A leucine on one helix of the target, a bacterial MEKHLA domain-containing protein, lay at the center of the modelled site, where both helices of an 83-residue minibinder met it.

Target sequence: MILPNGGVGVGPDHAERLIHSYRRLTGNELLPGPESSGSLTERLFLSPIVVLSHGTEDDPVLNYGNQAALNLWEMDWETFTRTPSRYTAEEMERTQRVQLLKKVQEQGYADDYTGIRISRSGRRFYIKKATVWNITDEDGRYAGQAACFSEFEYC

Starting binder sequence: ERKPFSGYASKEQKEFIDELFKALEEEVEKNAKLIAKVRKLGLSKETKQKIIDEILDAEMKTMKKYKKITMMIIQEAMEKAKQ

Folding the sequences together gives this model.
């Protein structure tokens, strides 16, 4: 297994925050069923579930993408983790964006996100159902936002 | 304890957060009308797009601001509940 090197999202602390925040907010497991192999960092990176996150900047920059995310967006780790999150999406309907923001702020997550995203080469894909959640550190402070999904269709 | 983020906020704090989102929704509706008017102006396609981009940029900045304010309120409420 080749794990990425460098960056805020590469370490075991980030994987722990993603998984704990997901469980705490949704009541579900991001990585269901313990595999007997590998560390938490390895299991998250090699998971077939697409997982990505961004930081707390005003114009958030992606800071994690597992292998499935990197493949789908057609980016290597260095490119992905230098990309502002807004560059990876088509314009969401503006009313839908406000409603998503409201739900995530009220509940800490939303599990019914749909939308069209754009890979590095311009290839569009439709996400049918994604979970978006706020990442929190051990003190419960906001540490960014993550998304995950299992299914997508090329447009 | 598995509470929604806003579950820690008081009734008054939730009402203020609701007011912020209502204001944002109204701004989105107003901007849609302005954008429609811009498209009908006697201007070049390039100039129309630049004006539309400025309106949408301002809208995005408002959304980010209200997200930040809401998080400040919820974060403080969550911290007080842990004391």
């Amino acid at each position: 297994m080749i794990l990425p090197n460098g960056g805020v999202g590469v370490g075991p602390d980030h994987a722990e925050r993603l998984i704990h925040s997901y469980r705490r907010l949704t009541g579900n497991e991001l990585l269901p069923g313990p595999e007997s192999s590998g560390s938490l960092t390895e299991r998250l990176f090699l998971s077939p579930i697409v997982v990505l996150s961004h930081g707390t900047e005003d114009d958030p920059v992606l800071n994690y993408g597992n292998q499935a995310a990197l493949n789908l967006w057609e980016m290597d780790w260095e490119t992905f983790t230098r990309t502002p999150s807004r560059y990876t999406a088509e314009e969401m309907e503006r009313t839908q964006r406000v409603q998503l923001l409201k739900k995530v702020q009220e509940q800490g997550y939303a599990d019914d996100y749909t939308g069209i995203r754009i890979s590095r080469s311009g290839r569009r894909f439709y996400i049918k159902k994604a979970t978006v959640w706020n990442i929190t550190d051990e003190d419960g402070r906001y540490a960014g936002q993550a998304a995950c999904f299992s299914e997508f269709e090329y447009c | 304890e598995r509470k929604p983020f806003s579950g820690y906020a008081s009734k008054e704090q939730k009402e203020f957060i609701d007011e912020l989102f209502k204001a944002l929704e109204e701004e989105v509706e107003k901007n849609a009308k302005l954008i429609a008017k811009v498209r009908k102006l006697g201007l070049s396609k390039e100039t129309k797009q630049k004006i539309i981009d400025e309106i949408l940029d301002a809208e995005m900045k408002t959304m980010k601001k209200y997200k930040k304010i809401t998080m400040m309120i919820i974060q403080e409420a969550m911290e007080k509940a842990k004391q």

That leucine, target L101, shared its helix with target R94, V98, K102 and Q105, and was flanked by target loops bearing D58 and Y142. Below, residues belong to the binder unless marked as the target's, and each variant was built on and compared with the incumbent, the best design so far. All structures and outcomes were computed, and none was tested experimentally.

## Variant 1

F5→V/F21→A/K68→M was strongly disfavored by the calculation, and no reliable binding pose emerged. In the incumbent, F5 rested against target L25, Q107 and N134, F21 covered target L101, K102 and Q105, and K68 formed a salt bridge with target D58. Removing both rings and the charge probably weakened separate anchors at once.

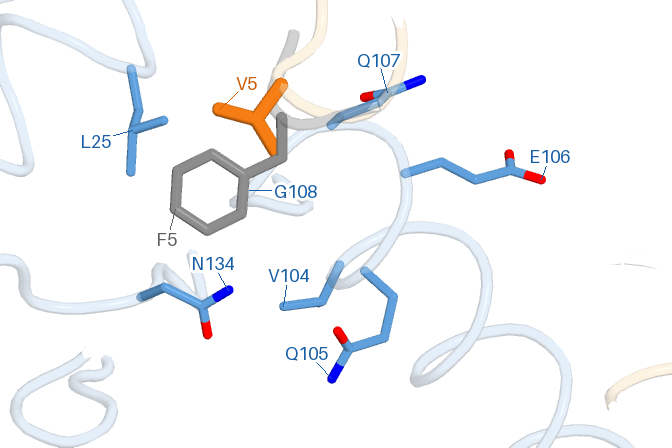
F5→V laid onto the incumbent's pose, with the old side chain gray, the new one orange and target residues, including L25, Q107 and N134, blue. These views use one predicted model apiece and draw its polar contacts as dashes; a bond that most other predictions lack is treated as absent in the text.

## Variant 2

F21→W/L24→F performed about as well as the incumbent and was not kept. On the first helix, W21 lay against target V98, L101 and K102, while F24 preserved the contact with target V98. The larger rings seemed to fit, although M60 and M63 lost their packing against target R97.

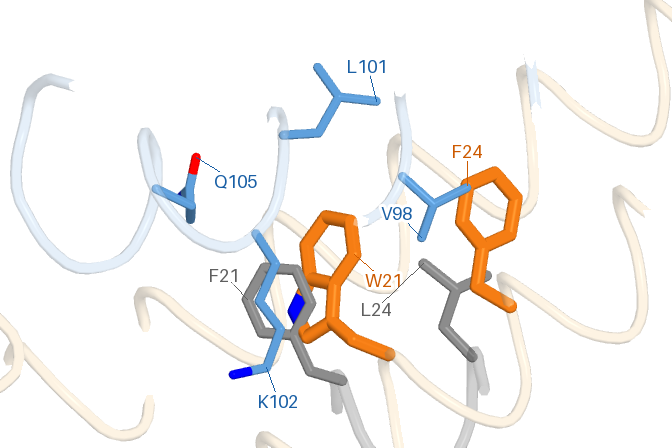
F21→W/L24→F beside target V98, L101, K102 and Q105.

## Variant 3

F21→W/E59→Q underperformed in silico and could not be placed with confidence. Because W21 had been tolerated in variant 2, the likelier cause was E59→Q on the second helix, which removed the charge that had paired with target R94.

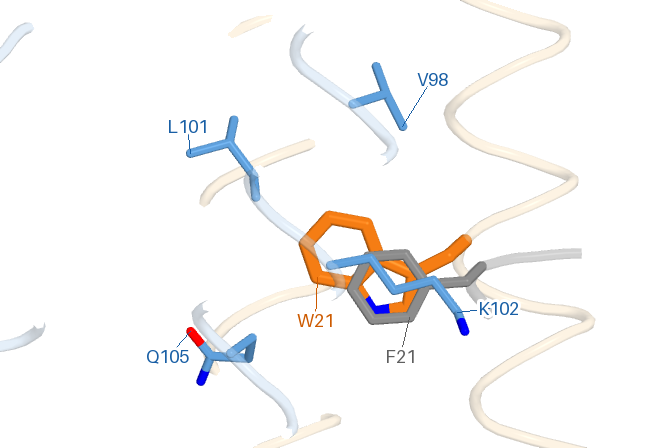
F21→W with target V98, L101, K102 and Q105.

## Variant 4

F21→W/K67→R/Q75→E left the prediction essentially unchanged, and the incumbent stayed. W21 again covered the target helix. R67 still touched target L101 and added hydrogen bonds to target Q105 and Y142, whereas E75 lost the glutamine's bonds to the backbone of target G140 and Y142. Gains and losses may have cancelled.

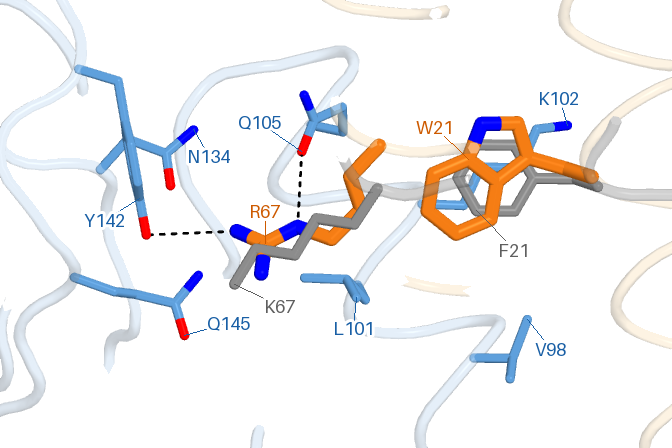
F21→W/K67→R among target L101, Q105 and Y142.

## Variant 5

The calculation heavily disfavored D18→I/L24→F/V28→R, which yielded no dependable pose. D18→I removed an acid near target E106, and F24 had been tolerated earlier. Suspicion therefore fell on V28→R, which put a long, positive side chain where valine had nestled against target R94, itself positive.

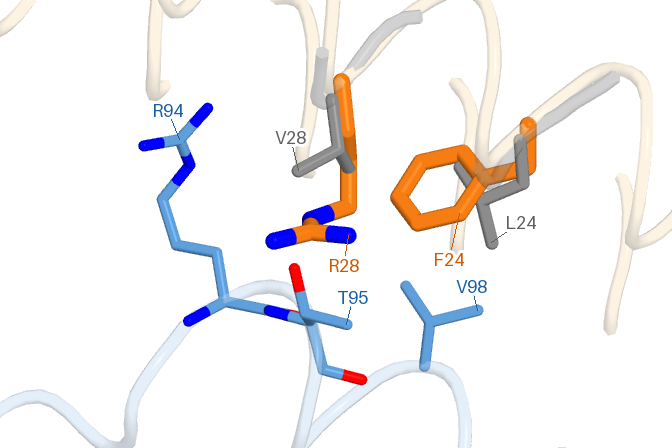
V28→R/L24→F laid onto the incumbent's pose, near target R94, T95 and V98.

## Variant 6

E25→D/I35→Y/K67→R underperformed by a wide margin, and its placement was uncertain. E25 had hydrogen-bonded to target Q99, while I35 had only grazed target R94. Since R67 was accepted in variant 4, the aspartate's shorter reach or the tyrosine's bulk was the more plausible cause.

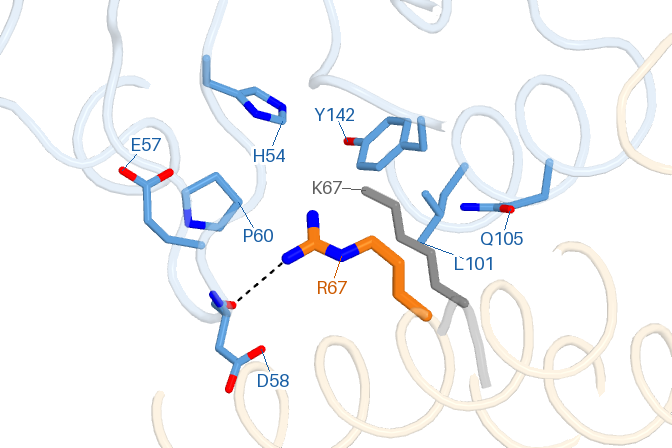
K67→R with target D58, L101, Q105 and Y142.

## Variant 7

S6→K/M71→F was disfavored, and no convincing complex was predicted. S6, in the N-terminal loop, had hydrogen-bonded to the backbone of target E106, and M71 had leaned on target Y142. Either a long lysine or a rigid ring might have disturbed these close fits.

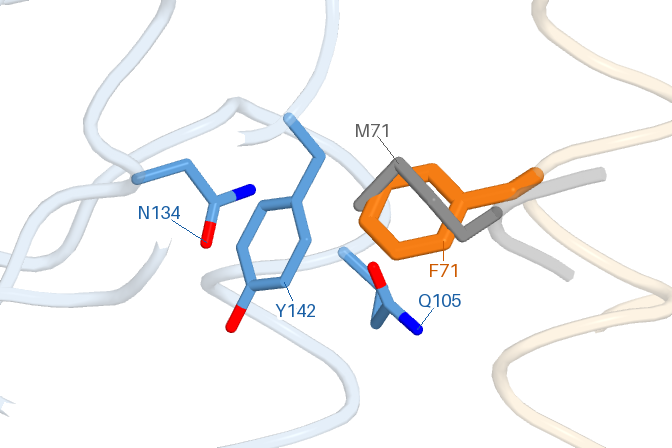
M71→F beside target Q105, N134 and Y142.

## Variant 8

K64→N/I74→S far outperformed the incumbent in silico and replaced it. I74 had scarcely reached target Q105, but S74 hydrogen-bonded to it, a small hydroxyl plausibly suiting that amide better. N64 gave up the lysine's bond to the backbone of target D58. The binder's loop also rearranged, bringing F5 against target Y142 and S6 to the backbone of target Q105. Neither mutation could be credited alone.

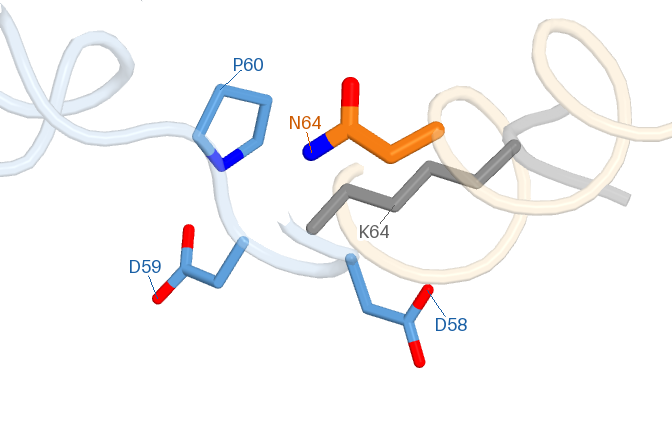
K64→N next to target D58, D59 and P60.

## Variant 9

R2→K/F5→M/K67→W was favored by the calculation and became the incumbent. Where K67 had hydrogen-bonded to target Q145, W67 packed among target L101, V104, Q105, N134, Y142 and Q145, and bonded to target Y142. Filling this partly polar pocket with a ring was the likeliest benefit. M5 lay against target R141 and Y142, and K2 made no lasting contact.

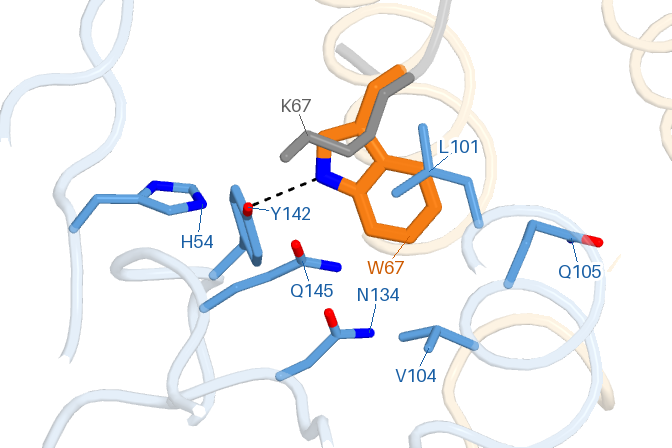
K67→W among target L101, V104, Q105, N134, Y142 and Q145.

## Variant 10

I17→S/N64→R/S74→Y underperformed sharply. S17 surrendered the isoleucine's packing against target Q105, and Y74 merely brushed target T136. R64 exchanged a bond to the backbone of target D58 for a salt bridge with target D59, but also approached target R86, whose like charge may have offset that pairing.

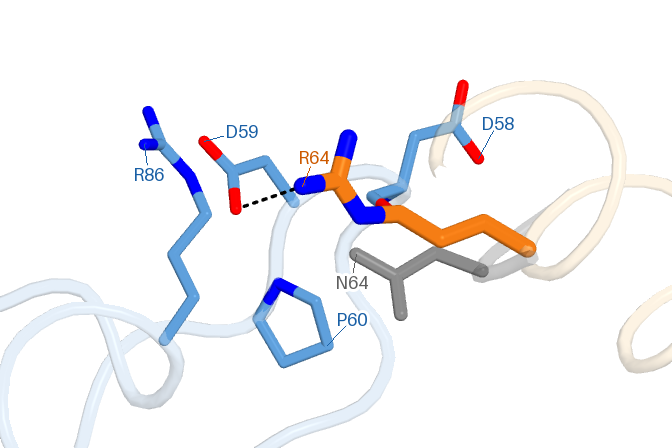
N64→R with target D58, D59, P60 and R86.

## Variant 11

F21→H/R39→T/E79→S was strongly disfavored. H21 touched target V98 and K102 but no longer target L101 or Q105, suggesting that a smaller, polar ring covered this patch poorly. S79 also lost the glutamate's salt bridge with target R141. Position 39 had no stable contact before or after.

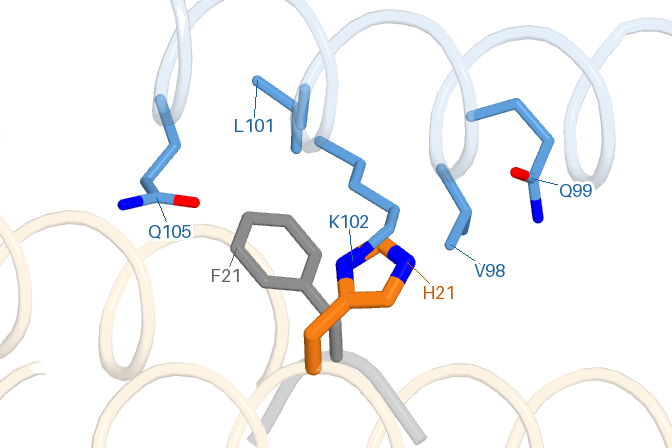
F21→H beside target V98, L101, K102 and Q105.

## Variant 12

In silico, F21→V/E59→H/K65→R greatly underperformed the incumbent. Of the phenylalanine's partners, V21 retained only target K102. H59 lost the salt bridge with target R94, and R65 the one with target D58. A new pairing of D53 with target R94 apparently did not compensate.

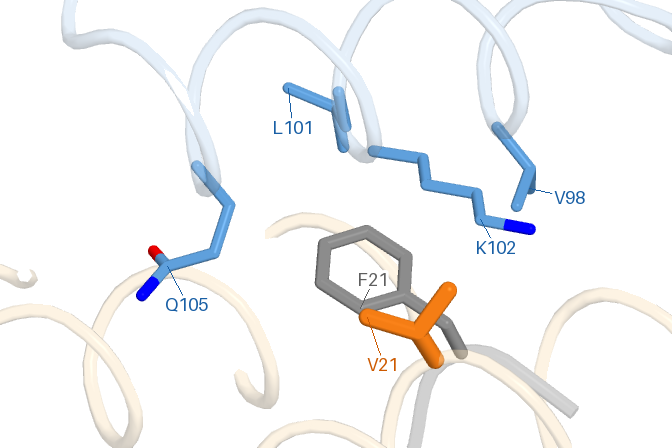
F21→V with target V98, L101, K102 and Q105.

## Variant 13

The calculation disfavored E25→Q/L56→Y/W67→S. S67 barely reached target L101, vacating the pocket that tryptophan had filled, and Q25 lost the hydrogen bond to target Q99. These losses presumably outweighed a new bond from Y56 to target E91.

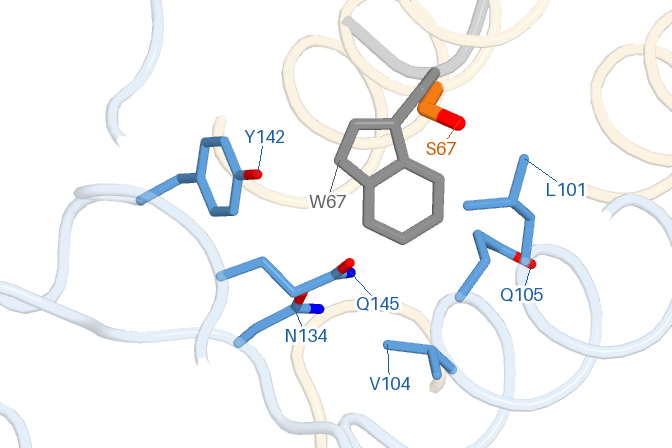
W67→S among target L101, Q105, N134 and Y142.

## Variant 14

I17→W/F21→I/K68→D was disfavored by a large margin. W17 maintained contact with target Q105, but I21, like valine before it, held only target K102, so hydrophobicity alone seemed insufficient there. D68 turned a salt bridge with target D58 into a probably repulsive pair of acids.

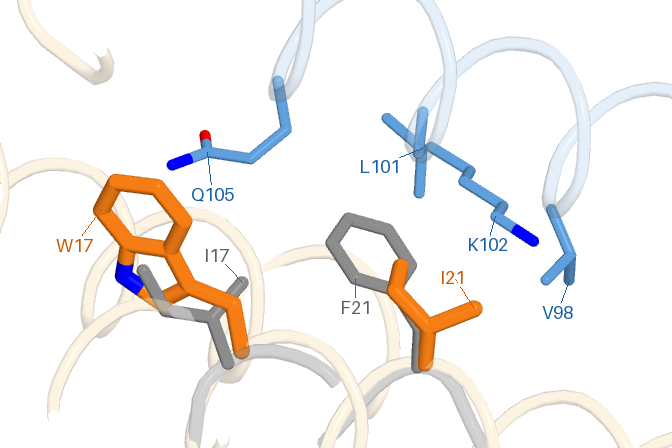
F21→I/I17→W near target V98, L101, K102 and Q105.

## Variant 15

R39→K/W67→Y/Q75→E outperformed the incumbent, and all three mutations were carried forward. Y67 still packed against target L101, Q105 and Y142, and now hydrogen-bonded to target N134, Q145 and the backbone of Q105. Tyrosine may thus have matched the pocket's polar groups better. E75 preserved the glutamine's contacts with target R141 and Y142, and K39 made no persistent contact.

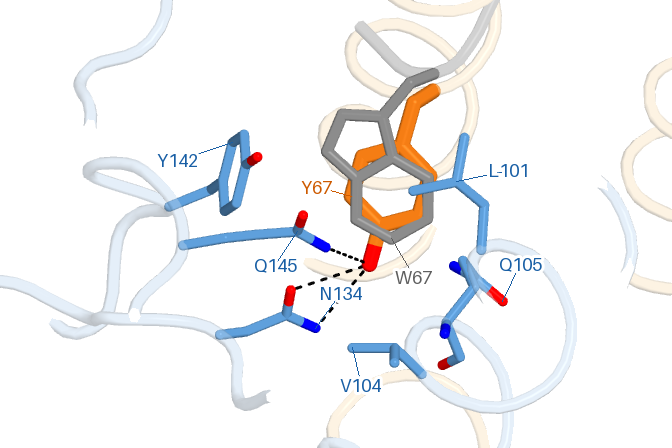
W67→Y with target L101, Q105, N134, Y142 and Q145.

## Variant 16

V28→Y/N31→Q/M71→L underperformed severely. L71 kept target Y142 but lost target Q105 and N134, and Q31 gave up a marginal contact with target R94. Y28 additionally reached target V98, yet E59 stopped packing against target R94, possibly because the ring crowded it.

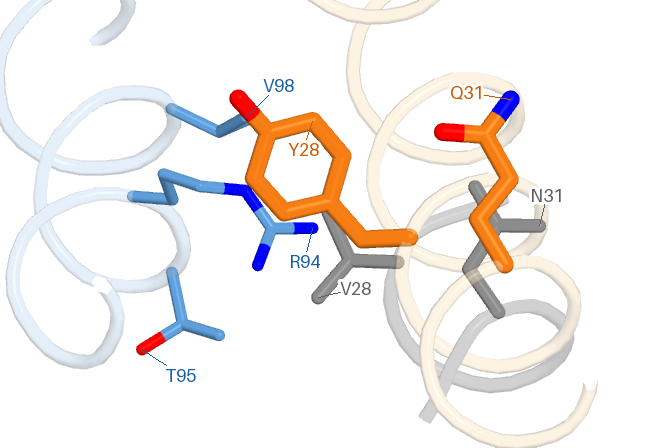
V28→Y/N31→Q beside target R94, T95 and V98.

## Variant 17

K2→R/M63→I/Y67→F was neither favored nor disfavored, and the incumbent stood. F67 stayed in the pocket without the tyrosine's hydrogen bonds, suggesting that the ring mattered more than the hydroxyl. I63 kept target V98 but lost target R97 and L101, while M60 picked up target R97. R2 only skimmed the target.

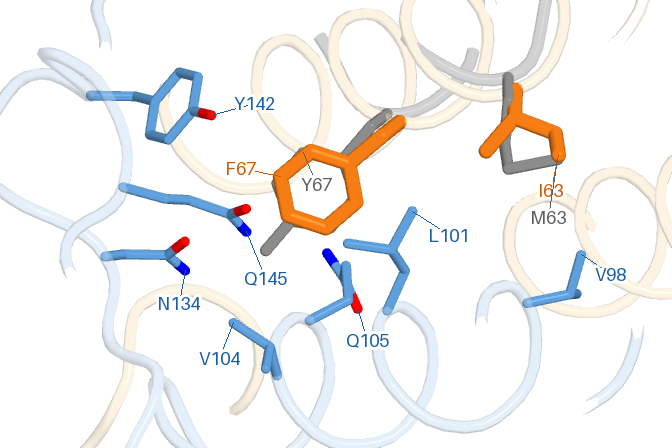
Y67→F/M63→I among target V98, L101, Q105, Y142 and Q145.

## Final design and site preferences

Variant 15 was the best design overall, with a confidently predicted interface, and it far outperformed the start in silico. It differed from the start by R2→K/F5→M/R39→K/K64→N/K67→Y/I74→S/Q75→E.

Final binder sequence: EKKPMSGYASKEQKEFIDELFKALEEEVEKNAKLIAKVKKLGLSKETKQKIIDEILDAEMKTMNKYYKITMMISEEAMEKAKQ

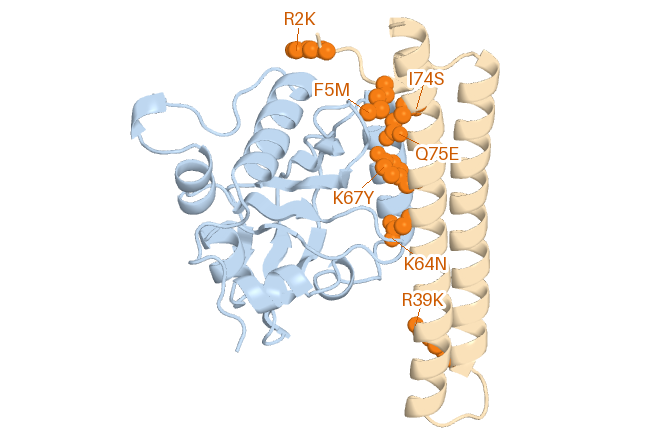
The final complex, with the target pale blue, the binder pale orange and side chains that differ from the start as orange spheres.

Because mutations always came in groups, preferences at single positions remained inferences. The predictions favored aromatic rings at binder positions 21 and 67, both against target L101 and Q105. Position 21 suited phenylalanine and tolerated tryptophan, whereas every variant with alanine, histidine, valine or isoleucine there was strongly disfavored. Position 67 suited tyrosine, phenylalanine or tryptophan. The compact polar pair N64 and S74, facing target D58 and Q105 respectively, gave the largest predicted gain.

Around this core, the predictions favored keeping E59 against target R94, K65 and K68 near target D58, E25 within reach of target Q99, S6 beside target E106 and a flexible M71 against target Y142. They argued against bulky side chains at position 28, a small one at 67, and new like charges such as arginine at 64 or aspartate at 68.